# A minibinder against the flagellar protein FliT

The target is the flagellar protein FliT from Methylobacter.

Target sequence: MSAIAELLQQLDNFADLIGVAIESGDWDGLNDLLVNRQEVLLTLSTLALSDQERELAVRTMASIQSTDRQFLVIVQSQKETLQKQVASLAHDRKAVQAYQSE

Starting binder sequence: MSKEIINKFINLQALTQSLIMTDKLVDLLEKYQRLKKNGKDPEEAKKLKKELQKMAKEGSKDVVKALEKLEKAAEKAKKEKK

Computed backbone of the complex, before any changes:
């Protein structure tokens, strides 16, 4: 297996791992996966690709963009949920403090 | 416990920036590979490679900026409680 084929296989493997991390809510692990995937993409940038390797890389990159756009929707939804939780907790804390003070 | 919620939000903000940066990285990568294949404009190819490396560094910097914003917001909330 060529060095470029191994890098593209690593990108496919990251897609599976990222999907699992999102399903389990492992946001810390997801950050590490995304950093490592970026390093593979940068390594790929240093290589000359044949026409066949370039076509496969373009398909792989398009798949990454498509799934990342879906992941972004999920992440934004999680951020909105946390913002509502923080606002709710701040409101409840003020109410509890006033009650305890009598 | 409020530090745990803040850390989770910071992680999600970092994820957001990483996903946006990857989209840009892929676009630049496709352009770079086209220039390398054609052998045309090798100086532009060097510039794109440097830009790709700079983008990776700036992604880490954006996480630090997001943390600073959240810490300032927490400080504001404490002062308003007084």
């Amino acid at each position: 297996m060529s060095a470029i084929a191994e890098l593209l296989q690593q990108l496919d493997n990251f897609a599976d791992l990222i999907g699992v991390a999102i399903e389990s809510g492992d946001w810390d692990g997801l950050n590490d996966l995304l950093v490592n995937r970026q390093e593979v993409l940068l390594t790929l940038s240093t290589l000359a690709l044949s026409d066949q390797e370039r076509e496969l890389a373009v398909r792989t990159m398009a798949s990454i963009q498509s799934t990342d756009r879906q992941f972004l929707v999920i992440v934004q939804s999680q951020k909105e949920t946390l913002q509502k939780q923080v606002a709710s907790l701040a409101h409840d804390r003020k109410a509890v403090q006033a009650y305890q003070s009598e | 416990m409020s530090k745990e919620i803040i850390n989770k939000f910071i992680n999600l903000q970092a994820l957001t920036q990483s996903l946006i940066m990857t989209d840009k990285l892929v676009d630049l990568l496709e352009k770079y590979q086209r220039l390398k294949k054609n052998g045309k404009d090798p100086e532009e190819a060097k510039k794109l490679k440097k830009e790709l490396q700079k983008m990776a560094k700036e992604g880490s910097k954006d996480v630090v900026k997001a943390l600073e914003k959240l810490e300032k917001a927490a400080e504001k909330a404490k002062k308003e409680k007084k």

No binding measurements enter this account, and every structure and outcome is a prediction.

## The first two helices of the binder

The first step changes binder Leu12 to Lys and Thr22 to Asn, and modelling suggests poorer binding. Neither the starting design nor the variant settles into a reliable pose, so contacts offer no explanation. The starting design remains the running best.

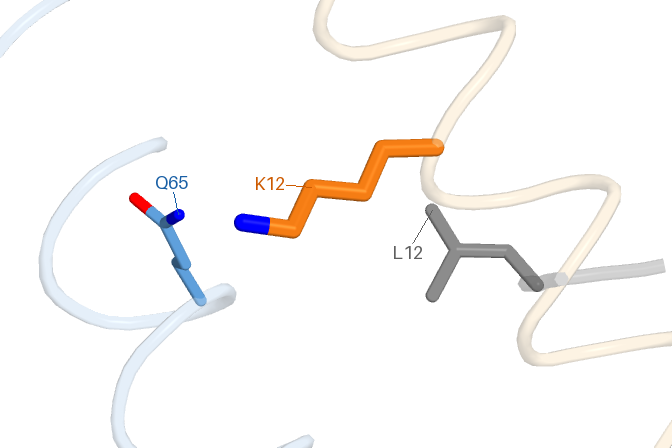
Leu12 to Lys near target Gln65, with the old binder laid onto the new pose, the old side chain gray, the new one orange and target residues blue. The close-ups each come from a single predicted structure, whose polar contacts are dashed; the description keeps to bonds found in a majority of the models.

With Asn11 changed to Ser, the binder is expected to outbind the running best. A credible pose now appears, in which Ser11 hydrogen-bonds to target Asp28, with a backbone hydrogen bond to Asn31 as well. A short hydroxyl side chain is a good partner for a carboxylate and may let the helix sit close. Ser11 is carried forward.

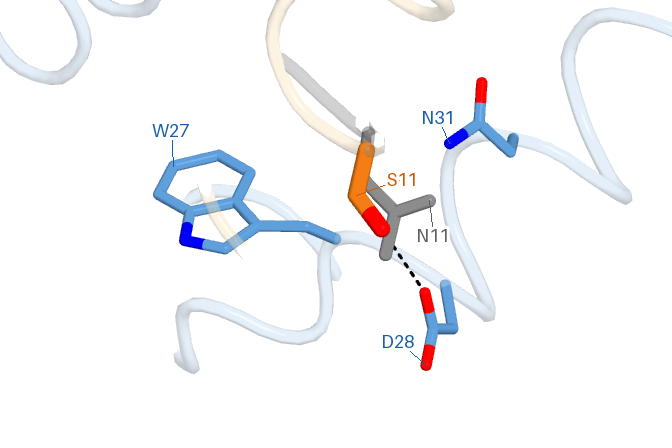
Asn11 to Ser, with target Trp27, Asp28 and Asn31.

Changing Lys49 to Glu is predicted to be detrimental to binding. The lysine, on the second helix, only grazes target Ser45, yet the variant has no dependable pose. So faint a contact does not explain the result, and Lys49 stays.

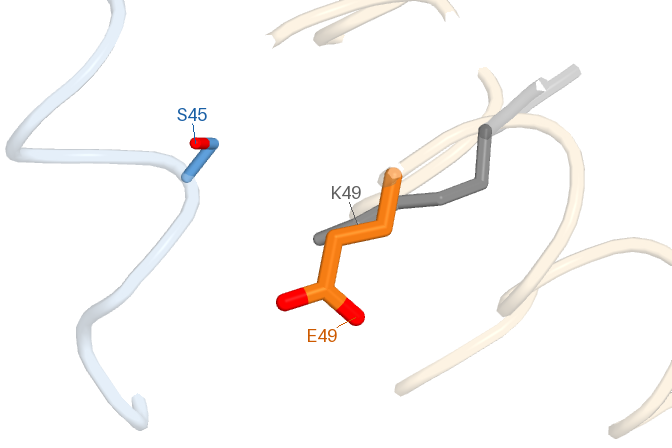
Lys49 to Glu, with target Ser45.

## The faces around target Leu72 and Met61

Thr16 to Ile together with Val26 to Ile likely makes a tighter binder in the model. Thr16 rests on target Leu72 and hydrogen-bonds to Lys79; isoleucine gives up that bond but lies against Leu72, Val75, Gln76 and Lys79. At binder position 26, one more carbon adds target Leu41 and Ile64 to the existing contacts with Met61 and Gln65. Fuller nonpolar packing plausibly accounts for the gain, though neither change can be credited alone. Both are kept.

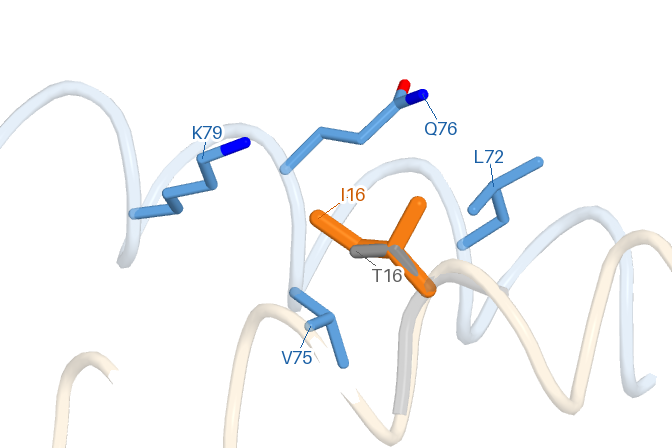
Thr16 to Ile, with target Leu72, Val75, Gln76 and Lys79.

For Ile16 to Lys with Glu30 to Ile, the computed binding is about the same. Lys16 loses the isoleucine's packing and brings a positive charge close to target Lys79. Meanwhile Ile30 settles against target Val58 and Met61, which the glutamate only brushes. A loss and a gain may be cancelling, and neither change is adopted.

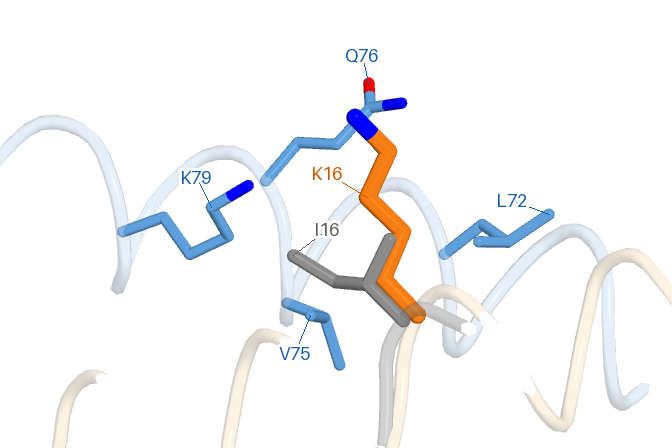
Ile16 to Lys, with target Leu72, Val75, Gln76 and Lys79.

## The middle of the first helix

Modelling Leu15 to Ala with Asp23 to Ile suggests much poorer binding. In the running best, Leu15 nestles among target Trp27, Leu30, Asn31, Leu34 and Val75, while Asp23 hydrogen-bonds to target Gln65 and forms a salt bridge with Arg69. The pair removes both nonpolar bulk and a charged anchor, and the pose becomes uncertain. Either loss could be responsible, and the variant is dropped.

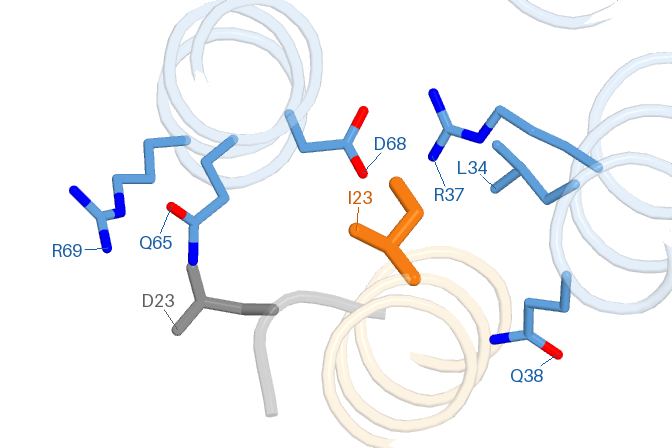
Asp23 to Ile, laid onto the earlier pose, with target Leu34, Arg37, Gln38, Gln65, Asp68 and Arg69.

With Leu19 changed to Val and Lys49 to Leu, the binder is expected to fall far short of the running best. Leu19 reaches target Leu34, Asp68, Phe71 and Leu72, whereas Lys49 just skims Ser45 and Thr46. No reliable pose remains. The shorter valine may fail to fill the leucine's place, but position 49 has already proved sensitive and could share the blame. Both changes are discarded.

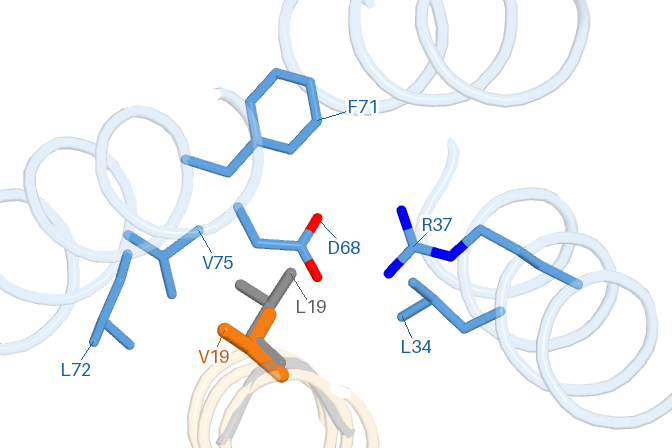
Leu19 to Val, with target Leu34, Arg37, Asp68, Phe71, Leu72 and Val75.

Leu12 to Phe combined with Leu19 to Glu is predicted to be severely detrimental. Leu12 fits between target Trp27, Val75, Gln78 and Lys79, where a rigid ring may be too large. Glu19 would put a negative charge among nonpolar groups and beside target Asp68. These remain inferences, because the variant cannot be placed with confidence. Both leucines stay.

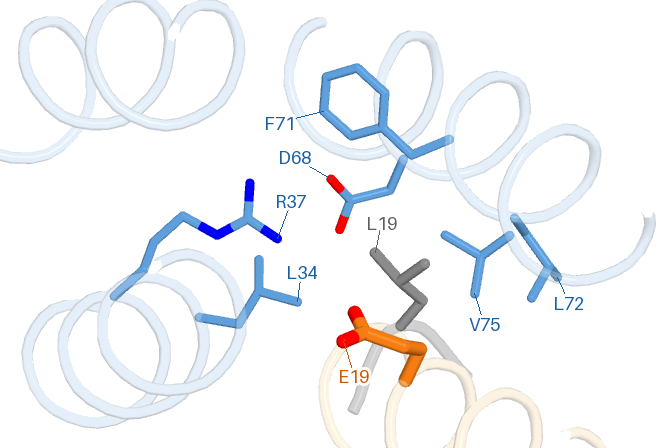
Leu19 to Glu, laid onto the earlier pose, with target Leu34, Arg37, Asp68, Phe71, Leu72 and Val75.

Leu15 to Ser, on its own, likely makes a far looser binder in the model. The well-defined pose is lost, and with it the leucine's packing around target Trp27, Leu30 and Leu34. Serine, like the earlier alanine, is probably too small to cover this largely hydrophobic patch. Leu15 is retained.

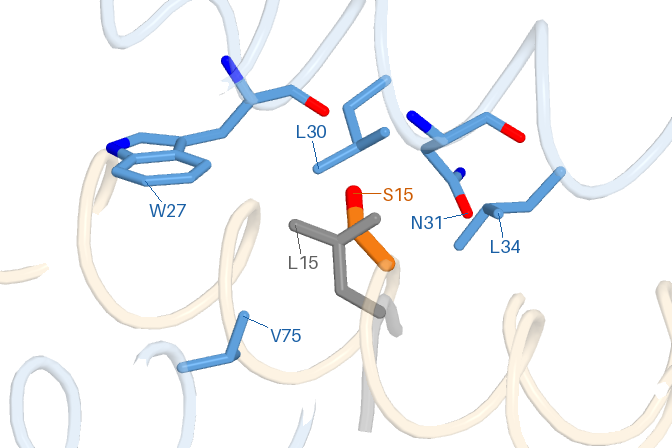
Leu15 to Ser, laid onto the earlier pose, with target Trp27, Leu30, Asn31, Leu34 and Val75.

## Along target Gln38 and Leu42

For Ala56 to Pro, the computed effect is an increase in binding. This binder loop residue leans on target Leu42 both before and after, so the contacts do not explain the gain. Proline restricts the backbone and may steady the loop. It joins the running best.

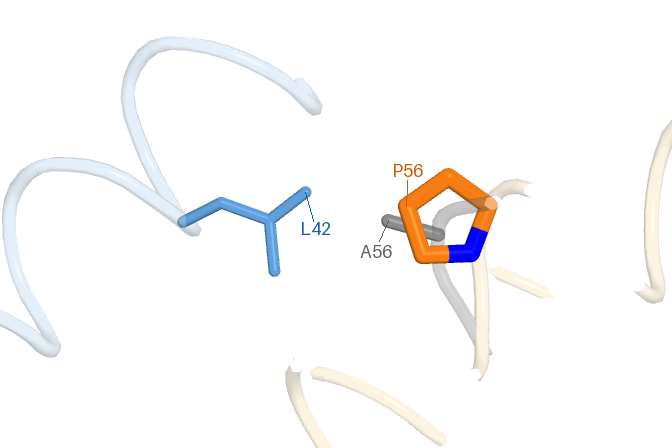
Ala56 to Pro, with target Leu42.

Modelling Ala14 to Lys with Thr22 to Asn suggests essentially unchanged binding. Binder position 14 hardly meets target Asn31 with either side chain. Asn22 trades the threonine's hydrogen bond to target Gln38 for glancing contacts with Leu34, Arg37, Gln38, Leu41 and Asp68, while binder Leu70 gains a contact with target Val86. The hydrogen bond seems dispensable in this combination, but the running best stands.

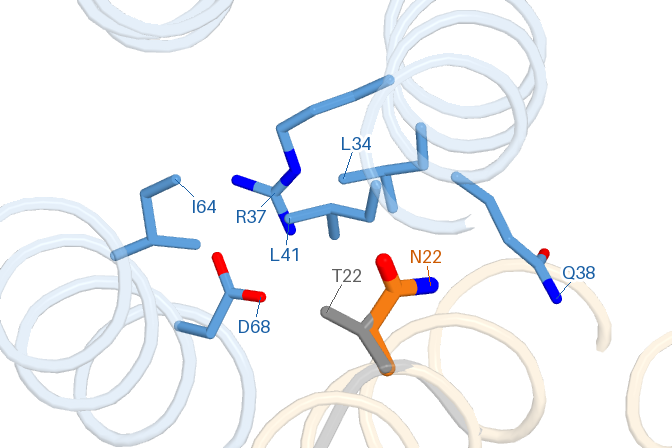
Thr22 to Asn, with target Leu34, Arg37, Gln38, Leu41, Ile64 and Asp68.

With Met21 changed to Ile and Leu25 to Phe, the binder is expected to outperform the running best. Ile21 largely withdraws from target Gln38, on which the methionine rests, while Phe25 keeps target Leu41 and Leu42 and extends to Ser45. Elsewhere, binder Lys57, Glu58 and Leu70 pick up target Glu39, Val35 and Gln83, respectively, and binder Ser18, Leu29 and Pro56 each lose a contact. The broader ring may cover this surface better, but the credit belongs to the pair, which is carried forward.

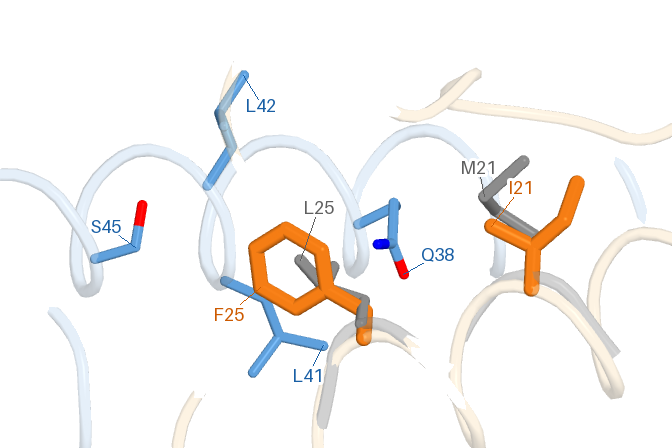
Leu25 to Phe and Met21 to Ile, with target Gln38, Leu41, Leu42 and Ser45.

## Around target Gln65 and Leu34

Ile26 to Ser is predicted to be strongly detrimental to binding. Serine still touches target Met61 and Gln65, and even hydrogen-bonds to the Met61 backbone and to Gln65, but it no longer reaches Leu41 or Ile64. Binder Leu15, Leu19 and Gln33 also lose contacts. New hydrogen bonds apparently cannot repay the loss of nonpolar packing here, and Ile26 stays.

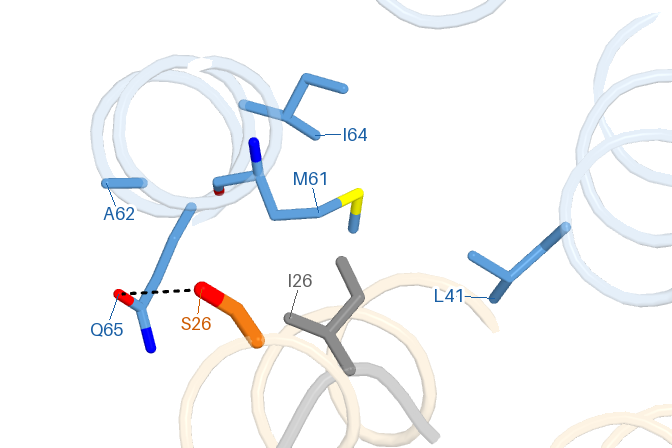
Ile26 to Ser, with target Leu41, Met61, Ala62, Ile64 and Gln65.

Asp23 to Ile, now alone, likely makes a much looser binder in the model. The backbone hydrogen bond to target Gln65 survives, and isoleucine lies against Asp68 and Arg69, but the side-chain hydrogen bond and the salt bridge are gone. Binder Ser18 and Ile20 gain contacts, while Ile5, Lys8 and Gln33, toward the ends of the helix, lose some. This polar site seems to need the carboxylate, so Asp23 is kept.

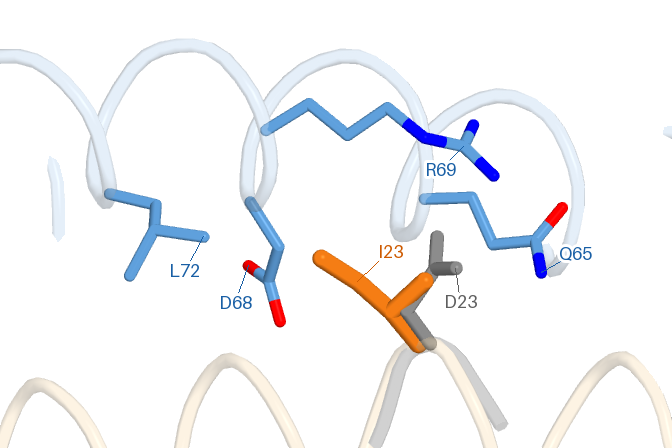
Asp23 to Ile, with target Gln65, Asp68, Arg69 and Leu72.

For Ser18 to Leu, computed binding hardly changes. Serine lightly touches target Asn31 and Leu34, whereas leucine packs against Leu34, Val35 and Gln38. Binder Lys57 gains target Leu42, but binder Glu58 loses Val35, so the leucine may partly be replacing an existing contact. The change is not adopted.

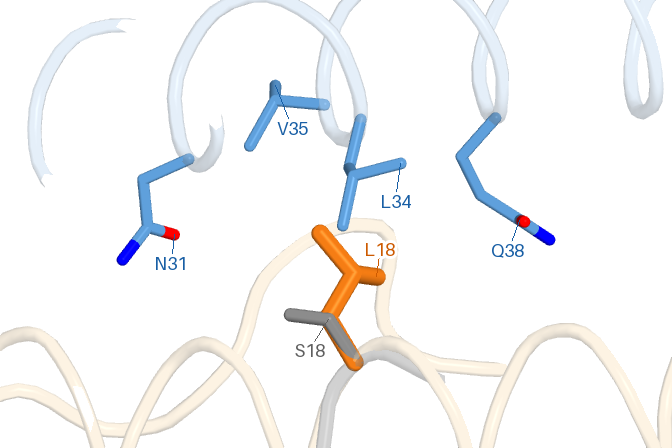
Ser18 to Leu, with target Asn31, Leu34, Val35 and Gln38.

Modelling Asp23 to Ile with Gln53 to Glu suggests far poorer binding. Ile23 again forfeits the salt bridge to target Arg69 and the side-chain bond to Gln65. Glu53 makes no lasting contact where the glutamine skirts target Leu42, Ser45 and Thr46. The pose shifts, and binder Lys8 and Gln33 lose contacts. The previous result for Ile23 alone could account for a drop this large, and the pair is rejected.

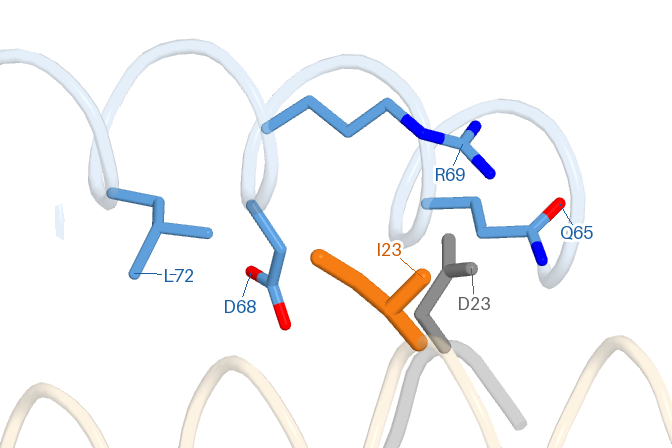
Asp23 to Ile, with target Gln65, Asp68, Arg69 and Leu72.

## The binder's loop

With Met55 changed to Val, the binder is expected to underperform the running best. Neither residue holds a steady contact with the target, yet the contacts of binder Lys57, Glu58 and Leu70 with target Glu39, Val35 and Gln83 disappear. The effect is presumably indirect, perhaps through the shape of the loop. Met55 stays.

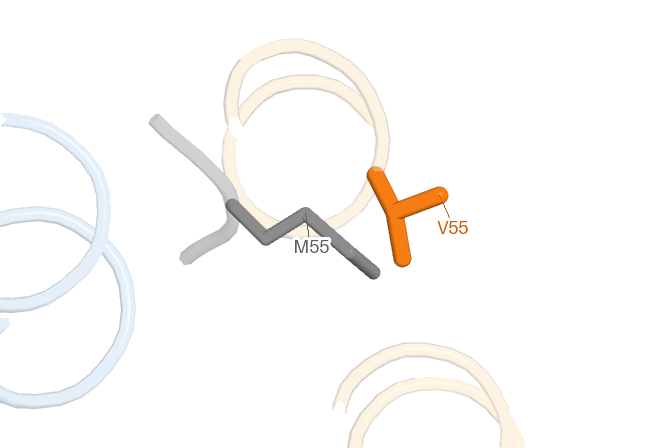
Met55 to Val, with the old binder laid onto the new pose and no target residue near enough to be drawn.

## What FliT asks of a binder

The best design overall carries Ser11, Ile16, Ile21, Phe25, Ile26 and Pro56. It is predicted to bind far better than the starting design, with a confidently modelled interface.

Final binder sequence: MSKEIINKFISLQALIQSLIITDKFIDLLEKYQRLKKNGKDPEEAKKLKKELQKMPKEGSKDVVKALEKLEKAAEKAKKEKK

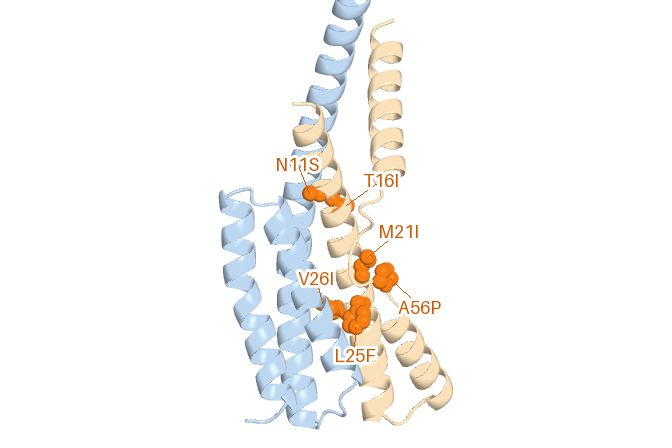
The final complex, with the target pale blue, the binder pale orange and the side chains that differ from the start as orange spheres.

The predictions favor a first helix that lays a stripe of sizeable hydrophobic side chains along the target. Binder Leu15 beside target Trp27 and Leu30, and Ile26 against target Leu41, Met61 and Ile64, have the clearest support, since serine alone at either position is very costly in the model. Leu12, Ile16, Leu19 and Phe25 complete the stripe, although they are tested only in pairs of changes.

At the polar sites, the predictions favor a small hydroxyl at binder position 11, facing target Asp28, and aspartate at 23, facing target Gln65 and Arg69. Away from that helix, they favor Lys49, Met55 and Pro56 in the binder, for reasons the direct contacts leave open.

They argue against shrinking the stripe's side chains, trading its packing for hydrogen bonds, or replacing Asp23 with a hydrophobic residue. Extra bulk at binder position 18 brings no predicted benefit, so a new contact is not in itself an improvement.